The target is the DNA repair protein RadC from Alteromonadales, or possibly a single domain of it. Its sequence is: MAILREISCVYTFREVDDDILNVTLDSPKKVYQVFKHLKHETKERFIVVNLNSQHQIINYEVIAIGTVNQISLRPAEVLRTAILINAPAIILIHNHPSGDPKPSQQDFHFTEQIKQAAKMFSIDVLDHVVIGYERFDRAVRD

The starting design was a 70-residue helical minibinder: MAIPRQKKEFLREFVEIINEHSDLDEAQRALEKAAEKRVNEAAKDGNFSEDDVKEFEKFMRKFIRLLFGS

Folding the sequences together gives this model.
């Protein structure tokens, strides 16, 4: 008898008005348009979008649900699937249930922490979009 | 004295470890054990100076801290 170790990546599919799987995420506004459904979420969700070299969506992963605390969310959790599938780029997304998309200082620090870790694997962190009610902001320093 | 091959092999081992372990606490422990083994192996290798081994150990420790927050 042999034991097979499996890693399961479960894709969540939802019916949407537009097909998102071939969408090129080339601006934060486009990220917002694809993920604006998060404005209705009562809890914080942290999402990583894995992108190909043309910045088209490969998939996305919900990494955390509830209070998103950068102290408890490790860079390895954020980057795991991108590393395993060899994705060259990612976008970070989370929502603020309050409706105010203004990033905290911890959001900016977390983006930088992820960028440093991602660089070791040649993964570009293209953006970190914070979604509020009918508004968004970016947790990336200009 | 550069140790770029050893650094690259450590990063490849990290990828293997996160592929093998779904629990990141287990992955971190496995990686820490791997880092200790690699330090010991480098220390016994006559092609590496004491400073090279220290630099390699420092690299692996920084990497683990960066990825796992310890």
């Amino acid at each position: 008898m042999a034991i097979l170790r499996e890693i399961s990546c479960v894709y969540t599919f939802r019916e949407v008005d537009d097909d998102i799987l071939n969408v090129t995420l080339d601006s934060p506004k486009k990220v917002y348009q694809v993920f604006k459904h998060l404005k209705h979420e009562t809890k914080e969700r942290f999402i990583v979008v894995n992108l190909n070299s043309q910045h088209q969506i490969i998939n996305y992963e919900v990494i955390a649900i509830g209070t998103v605390n950068q102290i408890s969310l490790r860079p390895a959790e954020v980057l795991r699937t991108a590393i395993l599938i060899n994705a060259p780029a990612i976008i970070l997304i989370h929502n603020h249930p309050s409706g105010d998309p203004k990033p905290s200082q911890q959001d900016f620090h977390f983006t930088e922490q992820i960028k440093q870790a991602a660089k070791m694997f040649s993964i570009d962190v293209l953006d970190h979009v914070v979604i509020g009610y009918e508004r968004f902001d970016r947790a990336v320093r200009d | 004295m550069a140790i770029p091959r050893q650094k690259k092999e450590f990063l490849r081992e990290f990828v293997e470890i996160i592929n093998e372990h779904s629990d990141l606490d287990e992955a971190q422990r496995a990686l820490e054990k791997a880092a200790e083994k690699r330090v010991n192996e480098a220390a016994k290798d006559g092609n590496f100076s004491e400073d090279d081994v220290k630099e390699f150990e420092k690299f692996m420790r920084k990497f683990i801290r960066l990825l796992f927050g310890s």

The site on RadC comprises a helical stretch from Pro75 to Leu84, another from Gln113 to Phe121, and the loop residues Arg5, Ile7 and Arg74. The binder met it with three helices. Each variant was made from the parent sequence, the best design up to that point, and compared with it. All structures, gains, losses and neutral results described here were computed rather than measured.

The first variant, F14L+V15L, was expected to be a much weaker binder. In the binder's first helix, Phe14 had rested against target Phe121 and Val15 against target Ile83. Both replacements were hydrophobic too, yet the complex could not be modelled reliably, suggesting that shape mattered at one or both positions.

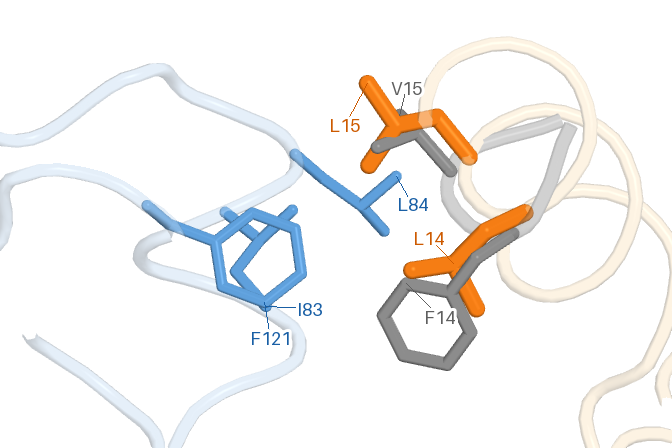
F14L+V15L overlaid on the parent's pose near target Ile83, Leu84 and Phe121, with old side chains gray, new ones orange and target residues blue. In every panel, a dashed line is a polar contact in that particular model; only those that persist from model to model count as bonds in the text.

F14Y was predicted to be neutral. Tyrosine kept the contact with target Phe121, presumably because it preserves the aromatic ring, although binder Leu67 lost touch with target Ala117. The parent was retained.

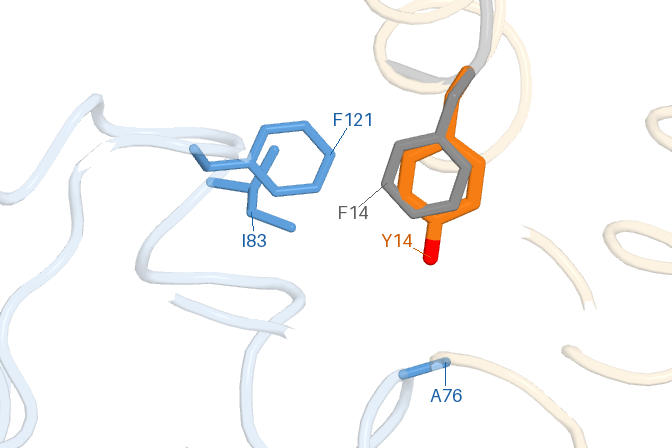
F14Y with target Ala76, Ile83 and Phe121, the old binder overlaid on the new pose.

For V15I+Q28N, predicted affinity was lower. Ile15 still met target Ile83, while shortening Gln28 in the second helix removed a marginal contact with target Arg74. Binder Leu67 again left target Ala117, but that had also happened in neutral F14Y, so the contacts offer no clear cause.

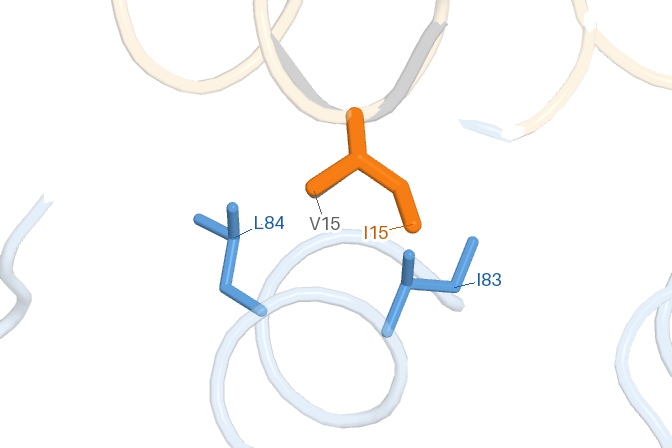
V15I with target Ile83 and Leu84, the old binder overlaid on the new pose.

L67I came out ahead in the prediction. At the end of the third helix, isoleucine preserved leucine's contact and backbone hydrogen bond with target Ala76, but exchanged Ala117 for Pro75. The differently branched side chain may have fitted this nonpolar patch better. This variant became the parent.

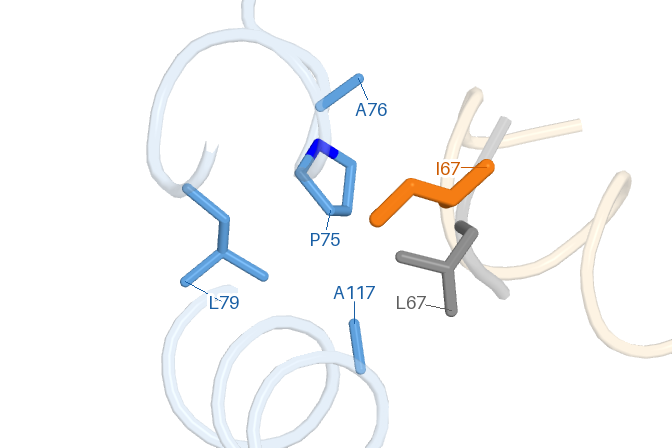
L67I beside target Pro75, Ala76, Leu79 and Ala117.

L11R was predicted to be deleterious in this parent. Leu11, in the first helix, had lain against target Phe121, whereas arginine only grazed Met120. Binder Phe59 lost target Met120, and binder Leu66 shifted from Gln116 and Ala117 to Met120. Here the charged side chain apparently gave up hydrophobic packing without compensation.

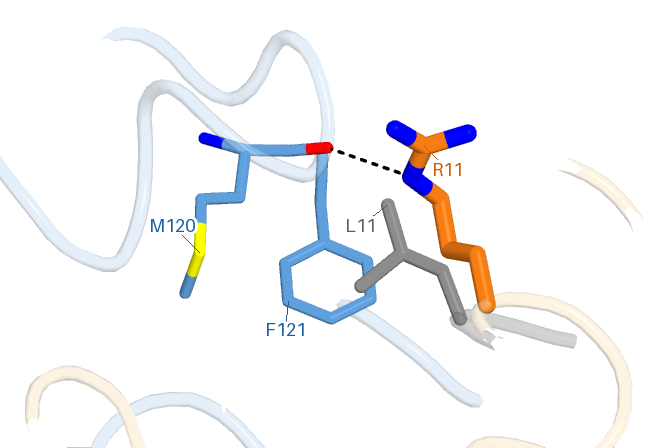
L11R beside target Met120 and Phe121.

With L24Y+F63P, predicted affinity fell sharply. Leu24 in the second helix had contacted target Arg74, Ala76 and Glu77, and Phe63 in the third had covered Met120 and Phe121. No dependable complex emerged. Tyrosine could have crowded its neighbours and proline could have disrupted the helix, but their effects were not separated.

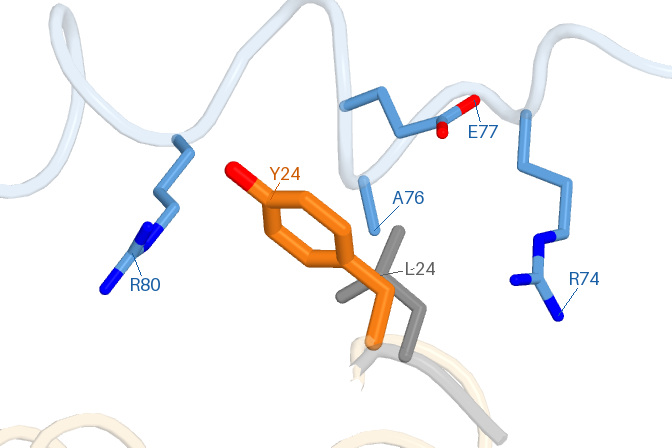
L24Y overlaid on the parent's pose near target Arg74, Ala76, Glu77 and Arg80.

F63A was predicted to bind more weakly. Alanine lost the ring's contact with target Phe121 and scarcely reached Met120. Binder Leu66 picked up Met120, and binder Ile67 traded Pro75 for Phe121, but these adjustments seemingly could not replace the missing nonpolar surface.

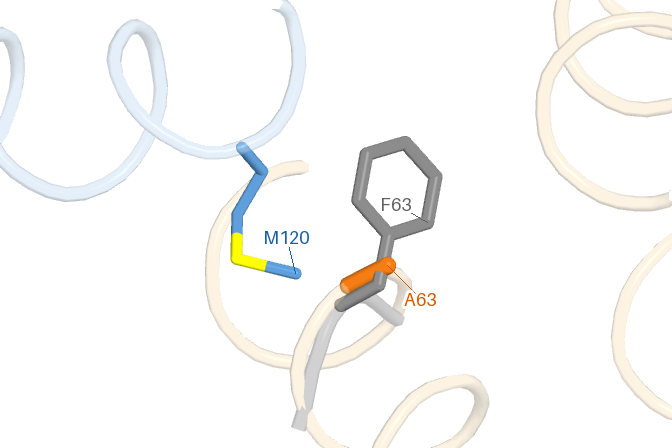
F63A with target Met120, the old binder overlaid on the new pose.

L11N came out far behind in the prediction. A short polar amide replaced the leucine lying against target Phe121, and the binder could no longer be placed with confidence. Asparagine probably offered too little nonpolar surface, and it is also a poor helix former.

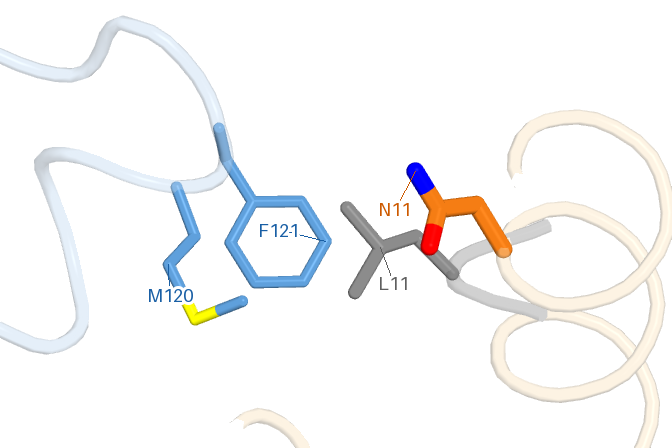
L11N beside target Met120 and Phe121.

F63V left predicted affinity essentially unchanged. Unlike alanine, valine still reached both target Met120 and Phe121. Binder Leu66 and Ile67 adjusted as they had with alanine, and binder Val15 lost target Ile83. Position 63 thus appeared to need some hydrophobic bulk, though not necessarily a ring. The parent kept phenylalanine.

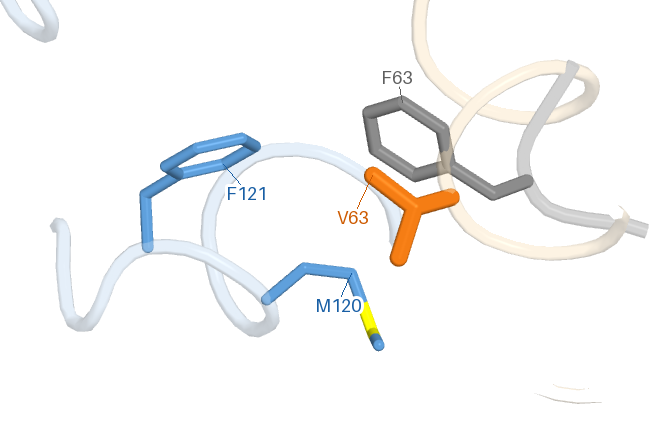
F63V beside target Met120 and Phe121.

L24G was expected to bind much more weakly. It removed the side chain that had leaned on target Arg74, Ala76 and Glu77, leaving the binding mode uncertain. Both the lost packing and glycine's flexibility within a helix may have contributed.

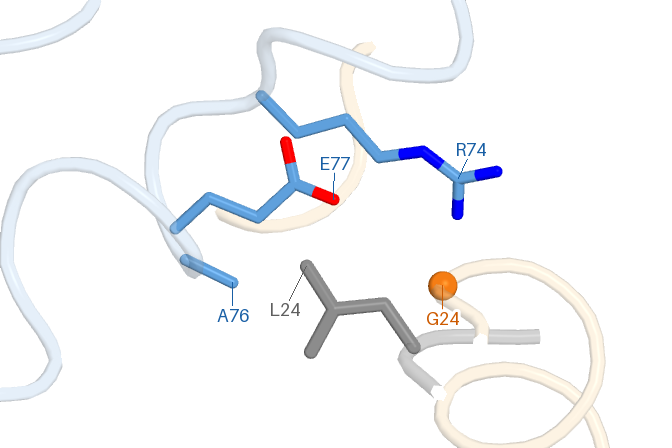
L24G beside target Arg74, Ala76 and Glu77.

F14I+H21Q was predicted to be strongly deleterious. Phe14 had met target Phe121, while His21, in a binder loop, only brushed Arg80. There was no trustworthy model of the variant complex. Loss of the Phe14 ring is the likelier cause, though the second mutation cannot be excluded.

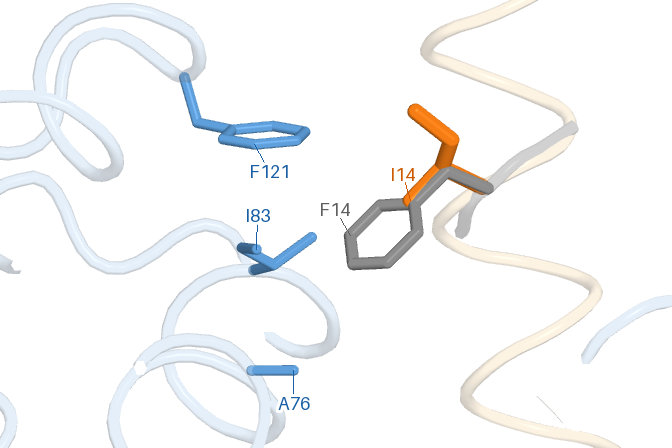
F14I overlaid on the parent's pose near target Ala76, Ile83 and Phe121.

Predicted affinity was lower for D25L. Asp25 in the second helix had formed a salt bridge with target Arg74, which the uncharged leucine hardly contacted. The backbone of binder Phe68 gained a hydrogen bond to that arginine, but this apparently did not make up for the charge pair.

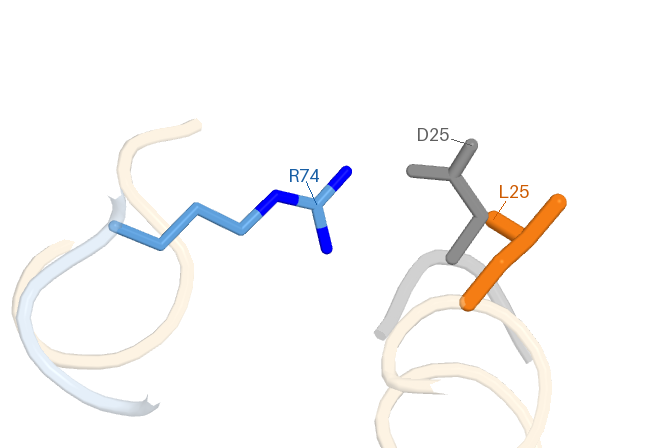
D25L beside target Arg74.

L66A+F68V was expected to be a far weaker binder. Leu66 in the third helix had lain against target Gln116 and Ala117, and Phe68 in the following loop against Ala76. Shrinking both plausibly stripped too much packing from this end of the binder, and its placement became unreliable.

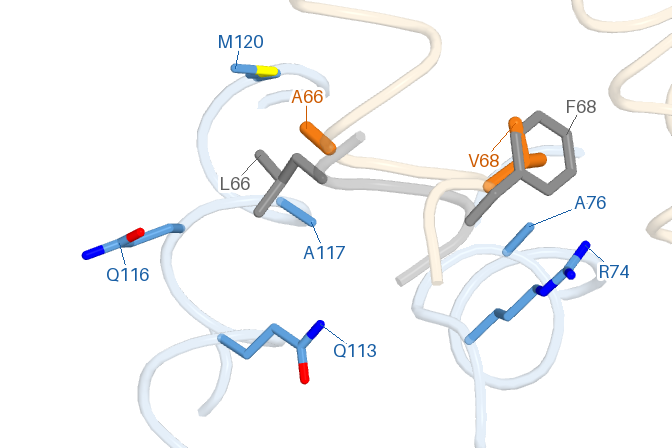
L66A+F68V among target Arg74, Ala76, Gln113, Gln116, Ala117 and Met120.

L24T+F63I also fell well behind in the prediction. Binder Leu24 had contacted target Arg74, Ala76 and Glu77, and Phe63 had contacted Met120 and Phe121, but the variant gave no convincing complex. Since valine had been tolerated at position 63, suspicion falls mainly on the smaller, more polar threonine.

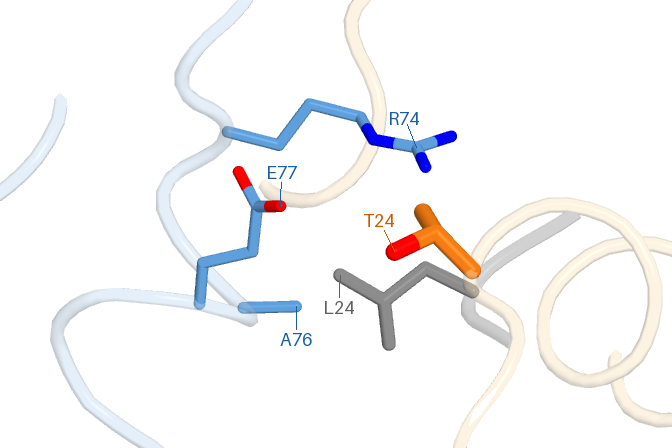
L24T overlaid on the parent's pose near target Arg74, Ala76 and Glu77.

N19G+I67F was predicted to bind more tightly. Phe67 kept the contact and backbone hydrogen bond with target Ala76 and, while giving up Pro75, reached Leu79, Ala117 and Phe121. In the first helix, glycine gave up Asn19's packing against target Ile7 and Leu84, only skimming Arg80 and Leu84. Binder Val15 gained target Phe121. A ring bridging both target helices is an appealing explanation, but neither mutation was tested alone. Both were carried forward.

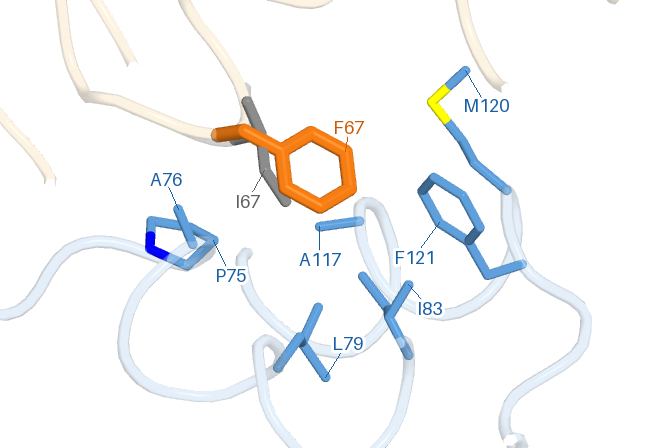
I67F among target Pro75, Ala76, Leu79, Ile83, Ala117, Met120 and Phe121.

L11R, tried on this new parent, was predicted to be neutral. Leu11 now made only glancing contact with target Met120 and Phe121, as did arginine, so there was probably less to lose than before. Binder Leu66 gained Met120 and binder Phe67 traded Leu79 for Ile83. The mutation was not kept.

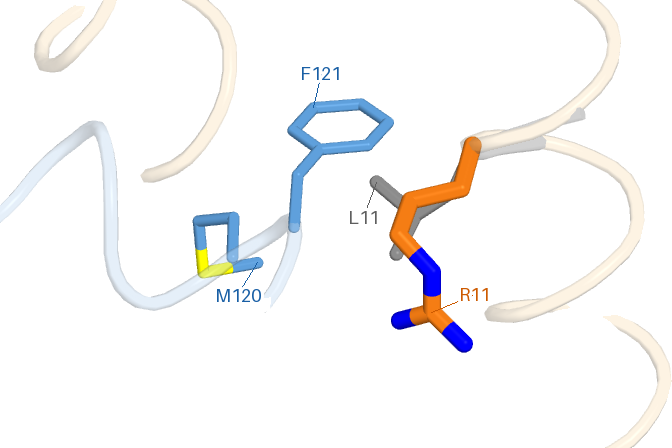
L11R beside target Met120 and Phe121.

G19M+F67W came out behind in the prediction. Methionine restored packing against target Ile7 and Leu84, and tryptophan added Pro75 and Ile83 to the phenylalanine's contacts. The contacts do not explain the decline, although either larger side chain could have strained the fit.

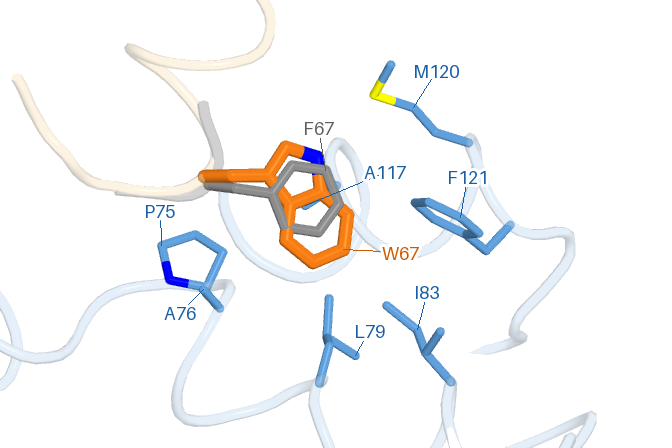
F67W among target Pro75, Ala76, Leu79, Ile83, Ala117, Met120 and Phe121.

L11R+G69P was predicted to be beneficial. Gly69, in the binder's terminal loop, had made no lasting contact, whereas proline settled against target Arg74 and Pro75. Arg11 now hydrogen-bonded to the backbone of target Met120 and lay against Phe121. Binder Gly19 gained a backbone hydrogen bond to target Arg80, Leu24 reached Arg80 and Leu66 reached Met120, while Ile18 lost Leu84.

Because L11R alone had been neutral in the same parent, the gain points to proline, perhaps through added packing and a stiffer loop, though it may depend on having Arg11. The pair entered the parent sequence.

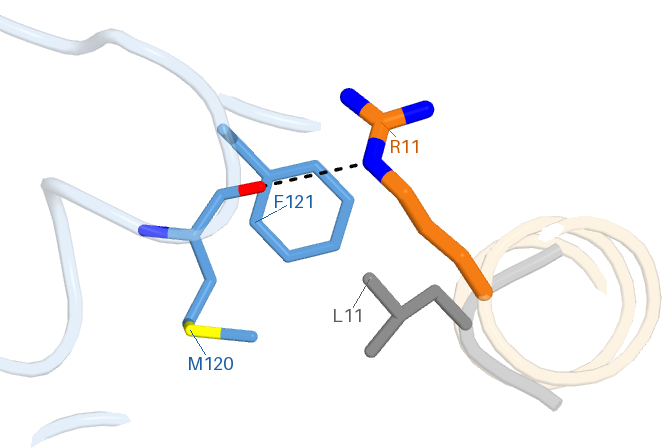
L11R beside target Met120 and Phe121.

For R11F+F67L, predicted affinity was much lower. Phe11 still met target Phe121 but could not form arginine's hydrogen bond to Met120. Leu67 retained target Ala76, Met120 and Phe121 but lost Leu79, Ile83 and Ala117. Binder Val15 also lost its packing and Gly19 its hydrogen bond, while Ile18 regained target Leu84. The interface seems to have loosened broadly, and either mutation could be responsible.

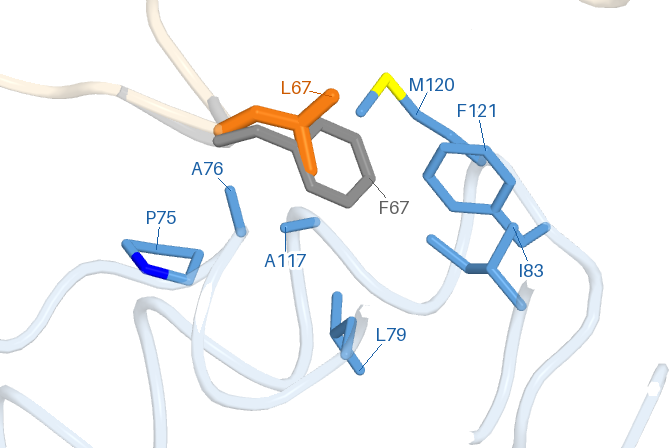
F67L among target Pro75, Ala76, Leu79, Ile83, Ala117, Met120 and Phe121.

The best design overall carried L11R+N19G+L67F+G69P. It had a confidently modelled interface and was expected to be a much stronger binder than the start. Its sequence is: MAIPRQKKEFRREFVEIIGEHSDLDEAQRALEKAAEKRVNEAAKDGNFSEDDVKEFEKFMRKFIRLFFPS

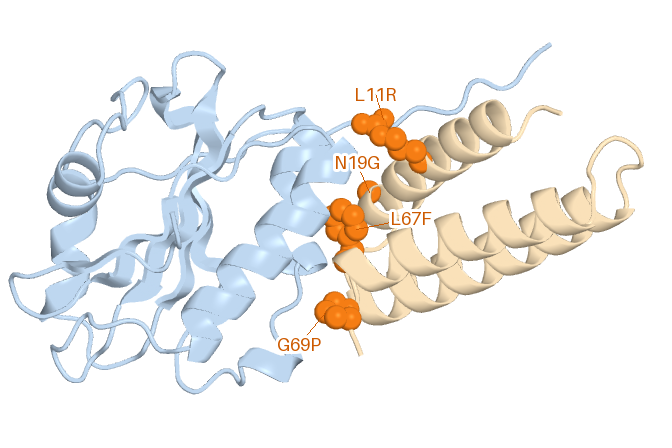
The whole final complex, with the target pale blue, the binder pale orange and side chains that differ from the start as orange spheres.

For this target, the predictions favor hydrophobic cover for the surface formed by Ala76, Leu79, Ile83, Ala117, Met120 and Phe121. In the best design, binder Phe67 spanned that surface and hydrogen-bonded through its backbone to Ala76, supported by Val15, Ile18, Phe59, Leu66 and Phe68. An aromatic residue appears to suit binder position 14, and position 63 needs a nonpolar side chain larger than alanine, with valine sufficing.

Around this core, the predictions favor leucine at binder position 24, an acid at 25 opposite target Arg74, and proline at 69. The best design also had backbone hydrogen bonds from Ile18 and Gly19 to target Arg80, and a salt bridge from Glu16 to target Arg5. Arginine at binder position 11 depended on its context and was part of a gain only alongside Pro69.

The predictions argue against asparagine at 11, glycine at 24, alanine at 63, removing the charge at 25, and shrinking 66 and 68 together. They also discourage enlarging 19 and 67 together, since touching more of the target did not by itself raise predicted affinity.